The target is an integrase from Pseudonocardiaceae.

Target sequence: MTQPQRDRLAEQQAQLLRALLADGPPPPGFDPRRLDVEATALRSKRRRVVAMIQPDVCTDLEDRFVPLFAEYARAHPRTVGSRAREDAAGFVEWLRENGHLPRVKWWRRRATKSR

Starting nanobody binder: QVQLVESGGGLVQAEGSLRLSCLVSGDISDALFIGWYRQAPGKQREFVARIILGGIIKYADSVRGRFTISKDNSKKTLYLQMGSLQPEDTAVYYCRLLSVGSYWGQGTQVTVSS

Co-folded model of the target and the binder:
């Protein structure tokens, strides 16, 4: 494989990743409908993993969880090597910054009761 | 397509007990929680109890210790066992499942008389 062939393949892979993960346009020769199905599945998996890591926060949002996570995810595409716990922490911080959760004062501890 | 059908409501005297059932059909593999809400006349619908991801159970403060939520996966049924009922528990009780969409049952009336 020549260097120009390797460069073209690398760009095609980058376009595909942007289409799947970051709402980028589909690369030439790819079925846009199939790419949309796969991108939707990846976003749903990402959301489900965040909900498993932060179940109380995510359930307290109720009907707002799915659209708020979609907004967050569009603005914060996953990066190579990022971890699910970091993604969940990022979503919670994004919720606070955008006024969807009360701010937490880091030098104070709030007592919470189960149930 | 998820469908929820409640049953078990009725008239009961104060301090009595009642068990509500919610039959669940459809694909629930993406569910975030399933639970119970209620709406009293002239009031907004309020959370009562839910089972969330991981099997964690949450109750509203007003029902903690009196109500017990449970499910039977083989029967695809969610239950709410209500004890020590008071007139302020009078409401339409709704089964709810939240996933990509929000799904509600039609509701079942619970009336608690003194």
């Amino acid at each position: 494989m020549t260097q120009p062939q390797r460069d073209r393949l690398a760009e095609q892979q980058a376009q595909l990743l942007r289409a799947l993960l970051a709402d980028g346009p589909p690369p030439p020769g790819f079925d846009p409908r199939r790419l949309d199905v796969e991108a939707t599945a990846l976003r749903s998996k990402r959301r489900r993993v965040v909900a498993m890591i932060q179940p109380d926060v995510c359930t307290d949002l109720e009907d707002r969880f799915v659209p708020l996570f979609a907004e967050y995810a569009r603005a914060h595409p996953r990066t190579v090597g990022s971890r699910a716990r970091e993604d969940a922490a990022g979503f919670v911080e994004w919720l606070r910054e955008n006024g969807h959760l009360p701010r937490v004062k880091w030098w104070r501890r709030r007592a919470t009761k189960s149930r | 397509q998820v469908q929820l059908v409640e049953s078990g409501g009725g008239l009961v005297q104060a301090e009595g007990s009642l068990r509500l059932s919610c039959l669940v059909s459809g694909d629930i593999s993406d569910a975030l929680f399933i639970g119970w809400y209620r709406q009293a006349p002239g009031k907004q619908r309020e959370f009562v109890a839910r089972i969330i991801l991981g099997g964690i159970i949450k109750y509203a403060d007003s029902v903690r210790g009196r109500f017990t939520i449970s499910k039977d996966n083989s029967k695809k049924t969610l239950y709410l066992q209500m004890g020590s009922l008071q007139p302020e528990d009078t409401a339409v009780y709704y089964c709810r499942l939240l996933s990509v969409g929000s799904y509600w049952g039609q509701g079942t009336q619970v009336t608690v008389s003194s």

The structures and binding effects described here may be plausible, but all are computed predictions and none has been measured.

What does K58R+Y59W do in the binder's CDR2, where K58 forms a salt bridge with target D56 and Y59 has no steady partner? The mutant ranks better and becomes the parent sequence. R58 keeps the bridge, while W59 only brushes target K113 and S114. Arginine's broad charged tip may suit the aspartate better, but the effects of the two substitutions cannot be separated.

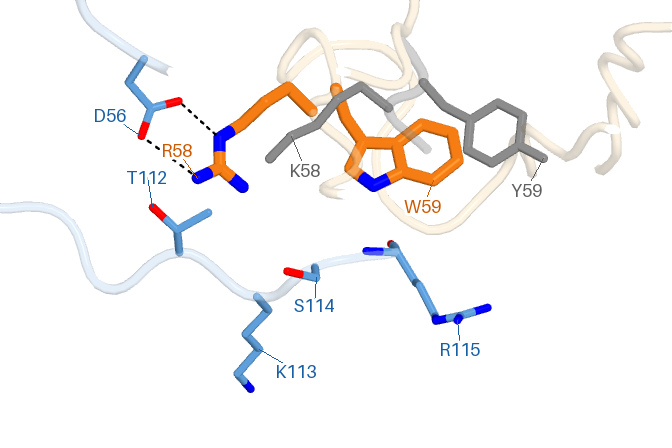
K58R+Y59W beside target D56, K113 and S114, with old side chains gray, new ones orange and target residues blue. Throughout, dashed lines are the polar contacts of just the one model drawn; a bond that most other predictions lack is treated as absent in the text.

How does F33Q+L98H fare, given that F33 in CDR1 rests against target T59 and E62, and L98 in CDR3 against target E62 and D63? Predicted binding is far weaker, and the binder can no longer be placed reliably. Both substitutions make a nonpolar side chain polar, so lost packing at either site could be responsible.

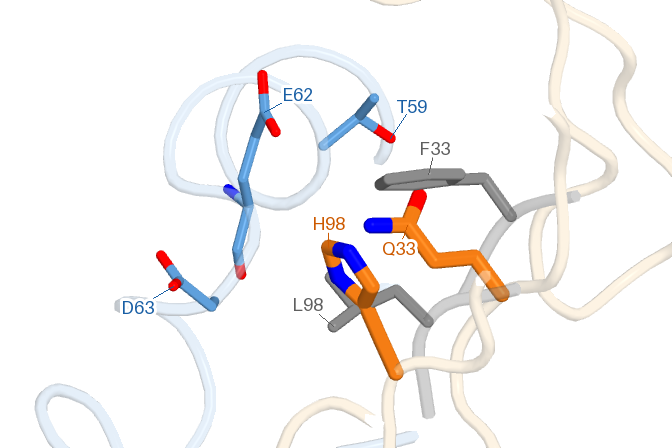
F33Q+L98H with target T59, E62 and D63.

What about W59Y+L98S, which removes the tryptophan grazing the target's tail and the leucine lying against target E62 and D63? It ranks far worse, with no dependable binding geometry. Serine is probably too short to fill the leucine's space, though the change at binder position 59 could also contribute.

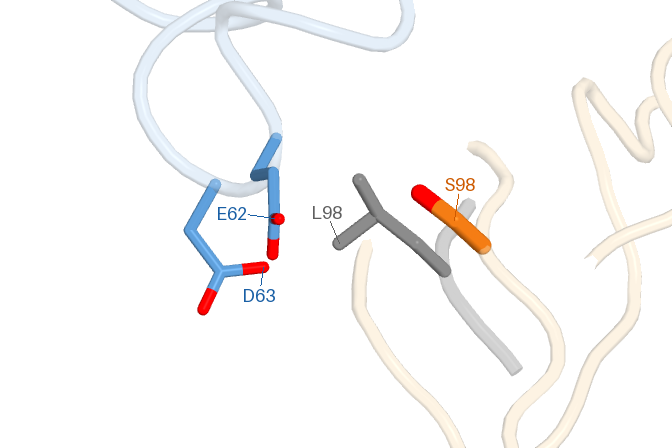
L98S beside target E62 and D63.

Can F33H+I57T stand in for the phenyl ring against target T59 and E62 and a CDR2 isoleucine that skims target S114? This mutant is predicted to bind far worse, and its placement is uncertain. Histidine keeps a ring, but a smaller, more polar one. That seems a likelier cause than losing the faint contact of binder I57, although neither is tested alone.

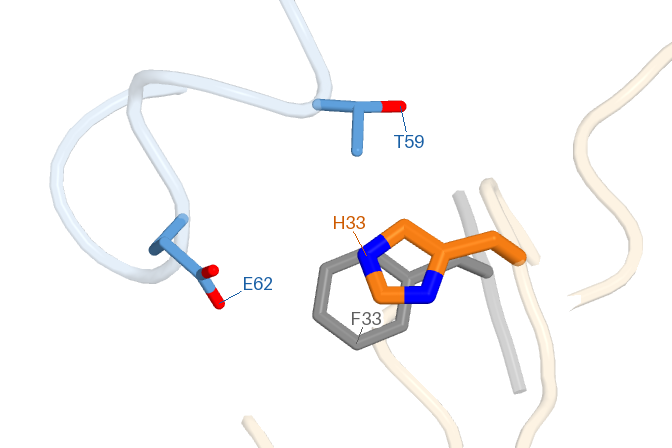
F33H next to target T59 and E62.

What happens when R58L alone replaces the arginine paired with target D56? The ranking is far worse, and no convincing complex emerges. Leucine offers the aspartate neither a positive charge nor a side-chain hydrogen bond, which suggests that a polar partner matters here.

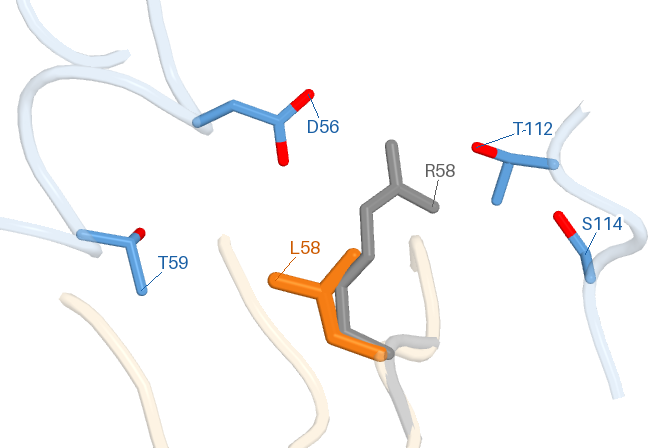
R58L laid onto the parent sequence's pose, near target D56 and T59.

What comes of R50A+W59I, where R50 in CDR2 leans on target T59 and pairs with target E62, while W59 lightly meets the target's tail? Predicted binding is much weaker, with no settled orientation. Alanine gives up both the reach and the charge of arginine, the more plausible explanation, but the second substitution prevents firm attribution.

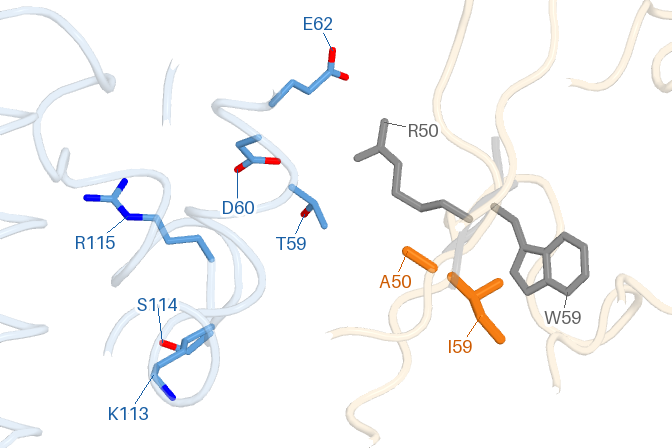
R50A+W59I with target T59, E62, K113 and S114.

How does I52F, a larger side chain in CDR2, affect the spot where isoleucine sits against target P55 and T59? The mutant ranks about the same, so the parent sequence stays. F52 touches the same residues, but the binder shifts. Among the changes, binder D30 gains a hydrogen bond to target S44 and binder F33 reaches target C58, while framework residue Y37 loses its hydrogen bond to target E62. Gains and losses appear to cancel.

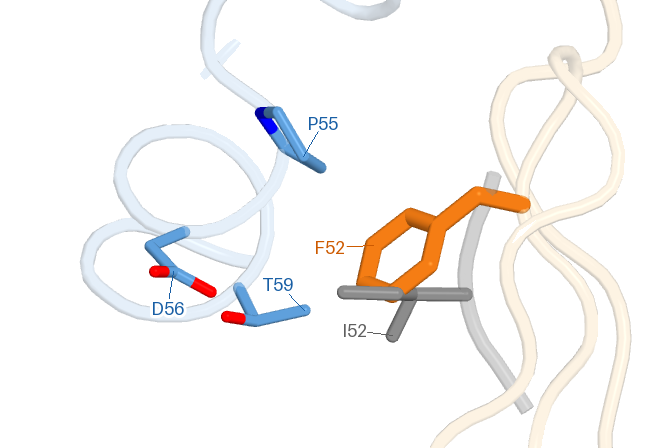
I52F beside target P55, D56 and T59.

Could L98K, which puts a positive charge in place of the leucine, suit the acidic target residues E62 and D63 that it touches? It ranks far worse, and the binder finds no reliable position. Opposite charges nearby do not guarantee a useful salt bridge. Leucine probably fits against the carbon portions of these residues, and lysine may also be repelled by binder R96, which already pairs with both.

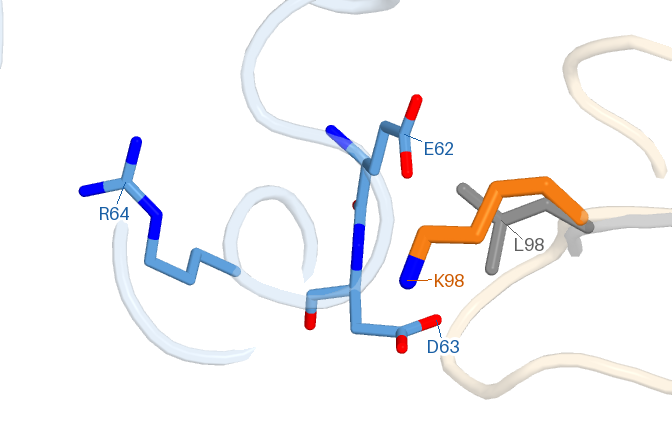
L98K laid onto the parent sequence's pose, with target E62, D63 and R64.

What if F33M supplies a flexible nonpolar chain where the ring meets target T59 and E62? Binding is predicted to be far weaker, with no well-defined complex. This single substitution shows that the position matters in its own right. Together with the glutamine and histidine mutants, it suggests a need for both the flat shape and the nonpolar character of phenylalanine.

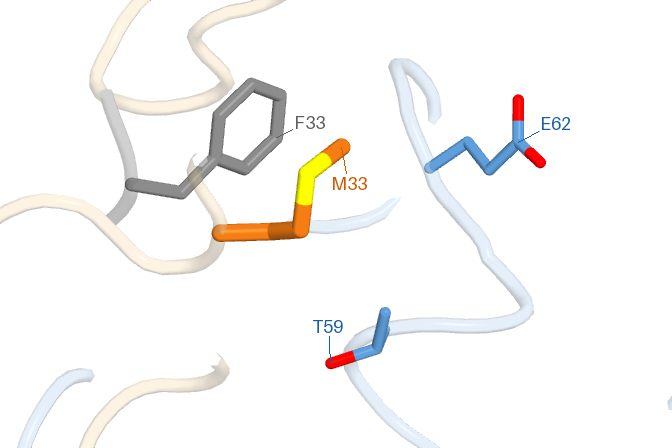
F33M near target T59 and E62.

How does I52Y, bringing a ring and a hydroxyl, compare with isoleucine against target P55 and T59? It ranks worse. Y52 keeps those contacts and adds a hydrogen bond to target T59, but the binder moves. Despite new contacts with target S44 and R48, binder L32 and F33 leave target T59, and binder L53 leaves target A51. Since phenylalanine is tolerated, the hydroxyl may be making its bond at its neighbors' expense.

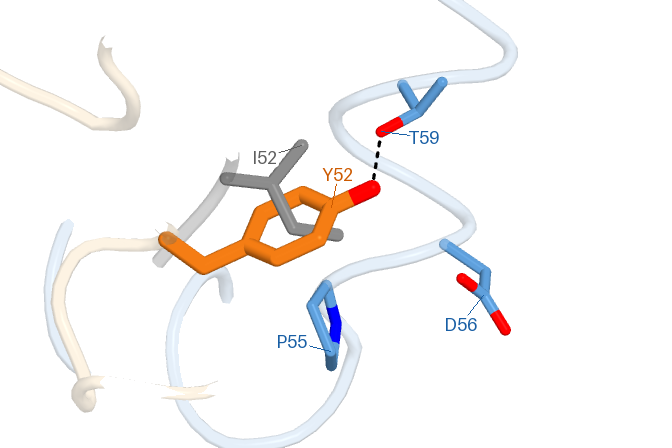
I52Y with target P55, D56 and T59.

What follows from L53F+S102N, when L53 in CDR2 nestles against target A51 and M52, and S102 in CDR3 hydrogen-bonds to target D63? The mutant is predicted to bind far worse and cannot be positioned with confidence. Both side chains grow, so crowding at either site is a possible cause.

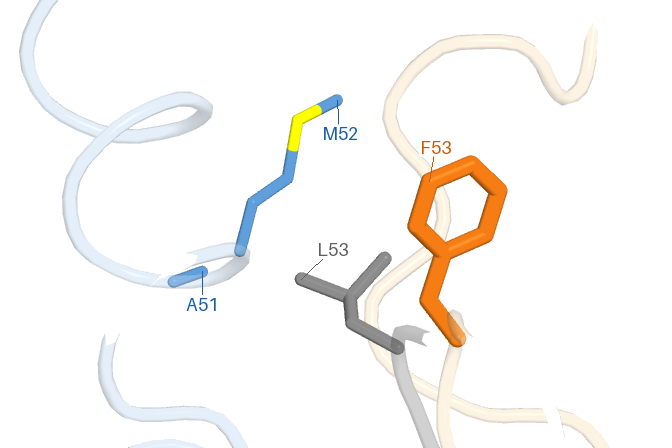
L53F beside target A51 and M52.

And I52A+R96L, which trims the isoleucine on target P55 and T59 and replaces the CDR3 arginine bridging target E62 and D63? This pair ranks far worse, leaving the binding mode unresolved. Alanine offers less surface and leucine cannot form salt bridges, so either loss, or both, could explain it.

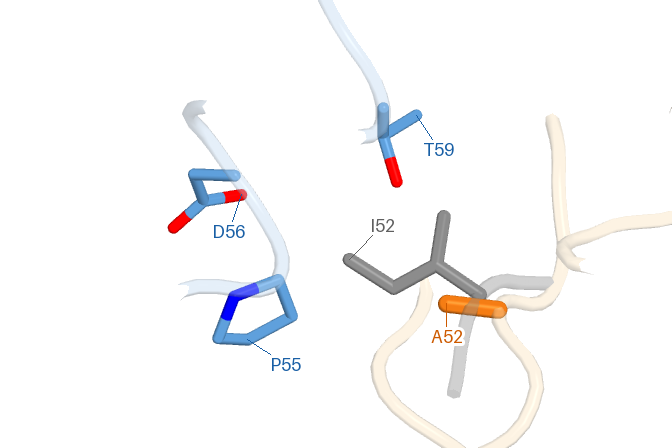
I52A laid onto the parent sequence's pose, near target P55, D56 and T59.

What does L53V do by shortening the side chain against target A51 and M52? Predicted binding is stronger, and this mutant becomes the parent sequence. V53 retains both contacts, and nearby binder I56 now meets target P55. The compact valine may let CDR2 settle closer to the target's helices, a reading consistent with the poor showing of the mutant carrying L53F.

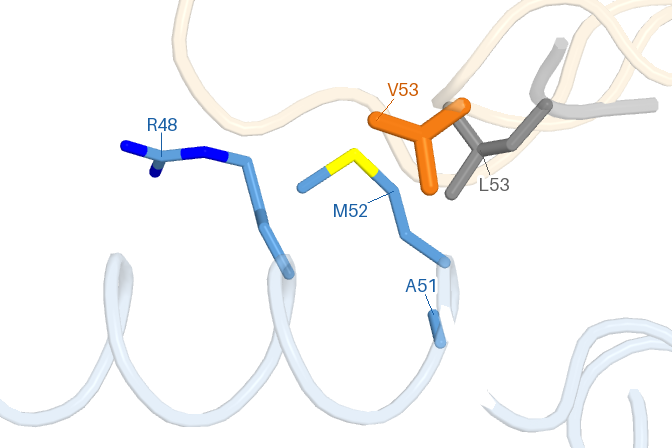
L53V with target R48, A51 and M52.

Does G55D+W59Y matter, when G55 in CDR2 has no steady contact and W59 only grazes target K113, S114 and R115? It ranks better, and both substitutions enter the parent sequence. Neither D55 nor Y59 holds a steady contact, so the contacts do not explain the gain. Tryptophan is evidently dispensable here, which points toward L98S as the problem in the earlier W59Y+L98S mutant.

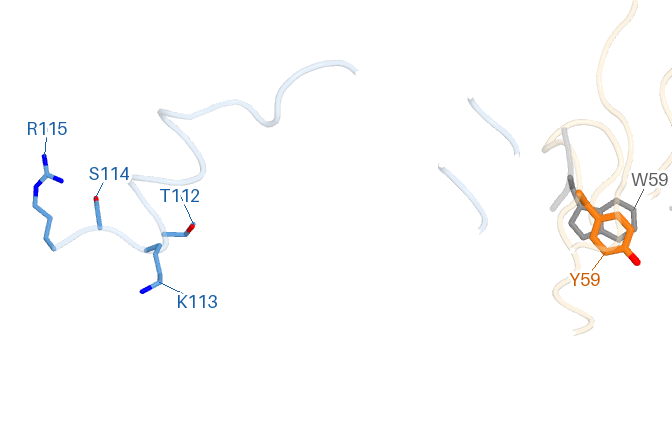
W59Y near target T112, K113, S114 and R115.

What is the effect of D30Y in CDR1, where aspartate hydrogen-bonds to target S44 and forms a salt bridge with target R48? The mutant is predicted to bind worse. Y30 lies against target S44, but both polar interactions are gone. A neutral ring seems a poor exchange for a negative charge beside this basic stretch of helix.

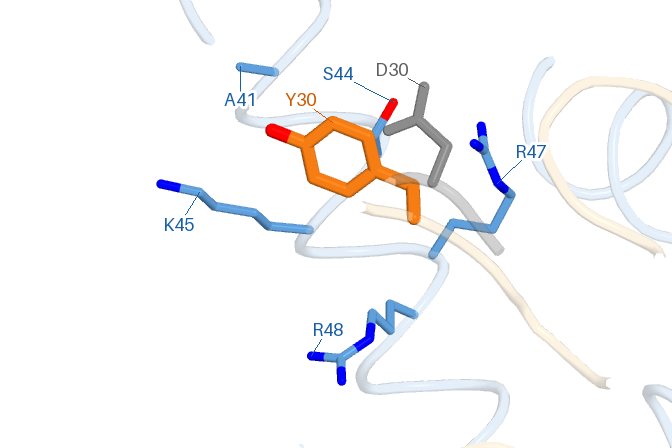
D30Y beside target S44, K45, R47 and R48.

How does R50K+R96F fare, changing the arginine that meets target T59 and E62 and the one that bridges target E62 and D63? Its ranking is far worse. K50 hydrogen-bonds to target T59 and pairs with target D60 instead of E62, while F96 rests on target E62 and D63 without balancing their charge. Other contacts rearrange too, and binder D30 loses its bond to target S44. The likely cost is leaving the acidic loop without its arginine partners.

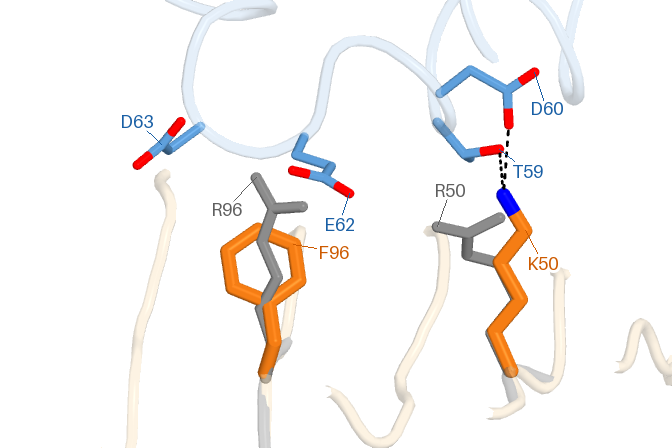
R50K+R96F with target T59, D60, E62 and D63, the earlier binder laid onto the new pose.

What happens with G54H+L98Y, which enlarges a CDR2 glycine just reaching target M52 and the leucine now resting on target E62? Predicted binding is far weaker. Yet H54 sits against target M52, and Y98 spreads over target E62, D63, F65 and V66, hydrogen-bonding to the backbone of all but F65. These richer contacts do not explain the result. Crowding or the loss of glycine's flexibility might.

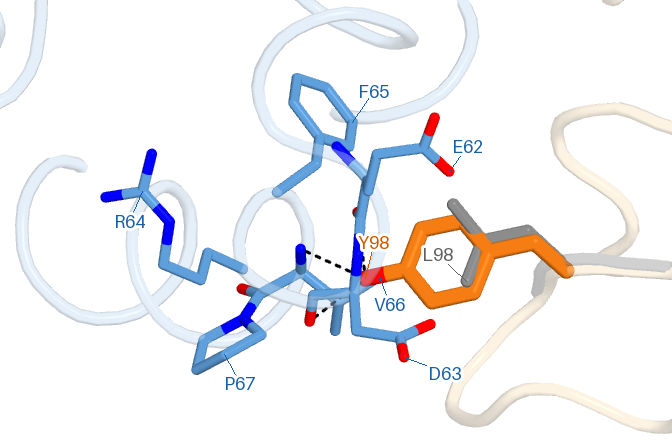
L98Y among target E62, D63, F65 and V66.

What about D30E+R58Y, which lengthens the acid bound to target S44 and R48 and replaces the arginine paired with target D56? It ranks worse, and the binder shifts. E30 touches target S44 but moves its salt bridge to target R47. Y58 hydrogen-bonds to target D56 and also contacts target P55, T59 and A111. Target T59 gains a hydrogen bond from binder R50 but loses binder F33. The new interactions probably fail to repay the original charge pairs, though neither substitution is isolated.

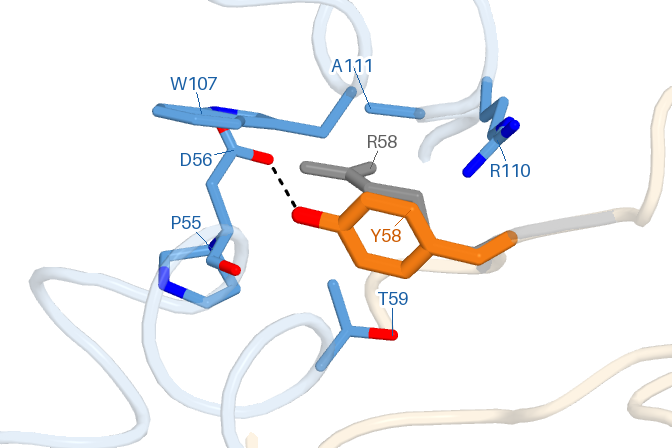
R58Y with target P55, D56, T59 and A111, the earlier binder laid onto the new pose.

The best design overall carries L53V+G55D+K58R, with binder position 59 back at its original tyrosine. It ranks far better than the starting nanobody, and its interface is predicted with confidence.

Final sequence: QVQLVESGGGLVQAEGSLRLSCLVSGDISDALFIGWYRQAPGKQREFVARIIVGDIIRYADSVRGRFTISKDNSKKTLYLQMGSLQPEDTAVYYCRLLSVGSYWGQGTQVTVSS

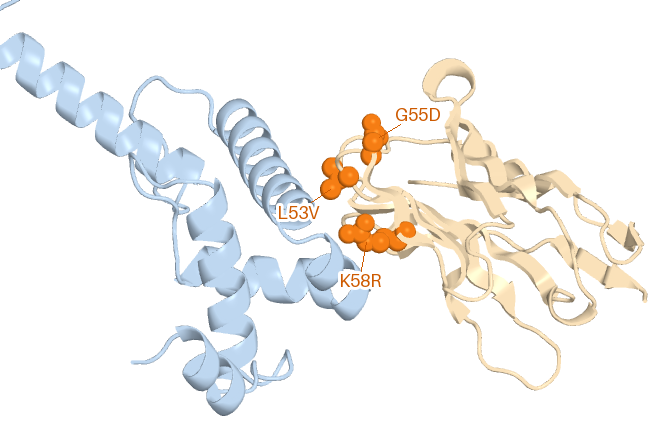
The final complex, with the target pale blue, the binder pale orange and side chains that differ from the start as orange spheres.

Against this target, the predictions favor well-placed charges around a closely fitted nonpolar patch. The binder's preferred charges are aspartate at 30 for target S44 and R48, and arginine at 58 for target D56, at 50 for target E62, and at 96 for target E62 and D63. Binder Y37 and S102 add hydrogen bonds to that same acidic loop. Support for the arginines at 50 and 96 comes only from their contacts and from double mutants.

For packing, the predictions favor binder phenylalanine at 33 against target C58 and T59, leucine at 98 against target E62, and a compact valine at 53 against target R48, A51 and M52. Binder position 52 accepts isoleucine or phenylalanine against target P55 and T59, with binder L32 and I56 completing the patch. Binder D55 and Y59 are favored as a pair, without a clear structural reason.

The changes to avoid are those that remove or redirect the salt bridges, or put polar side chains at binder positions 33, 52 and 98. Extra bulk also deserves caution, since a mutant can make new contacts and still be predicted to bind worse.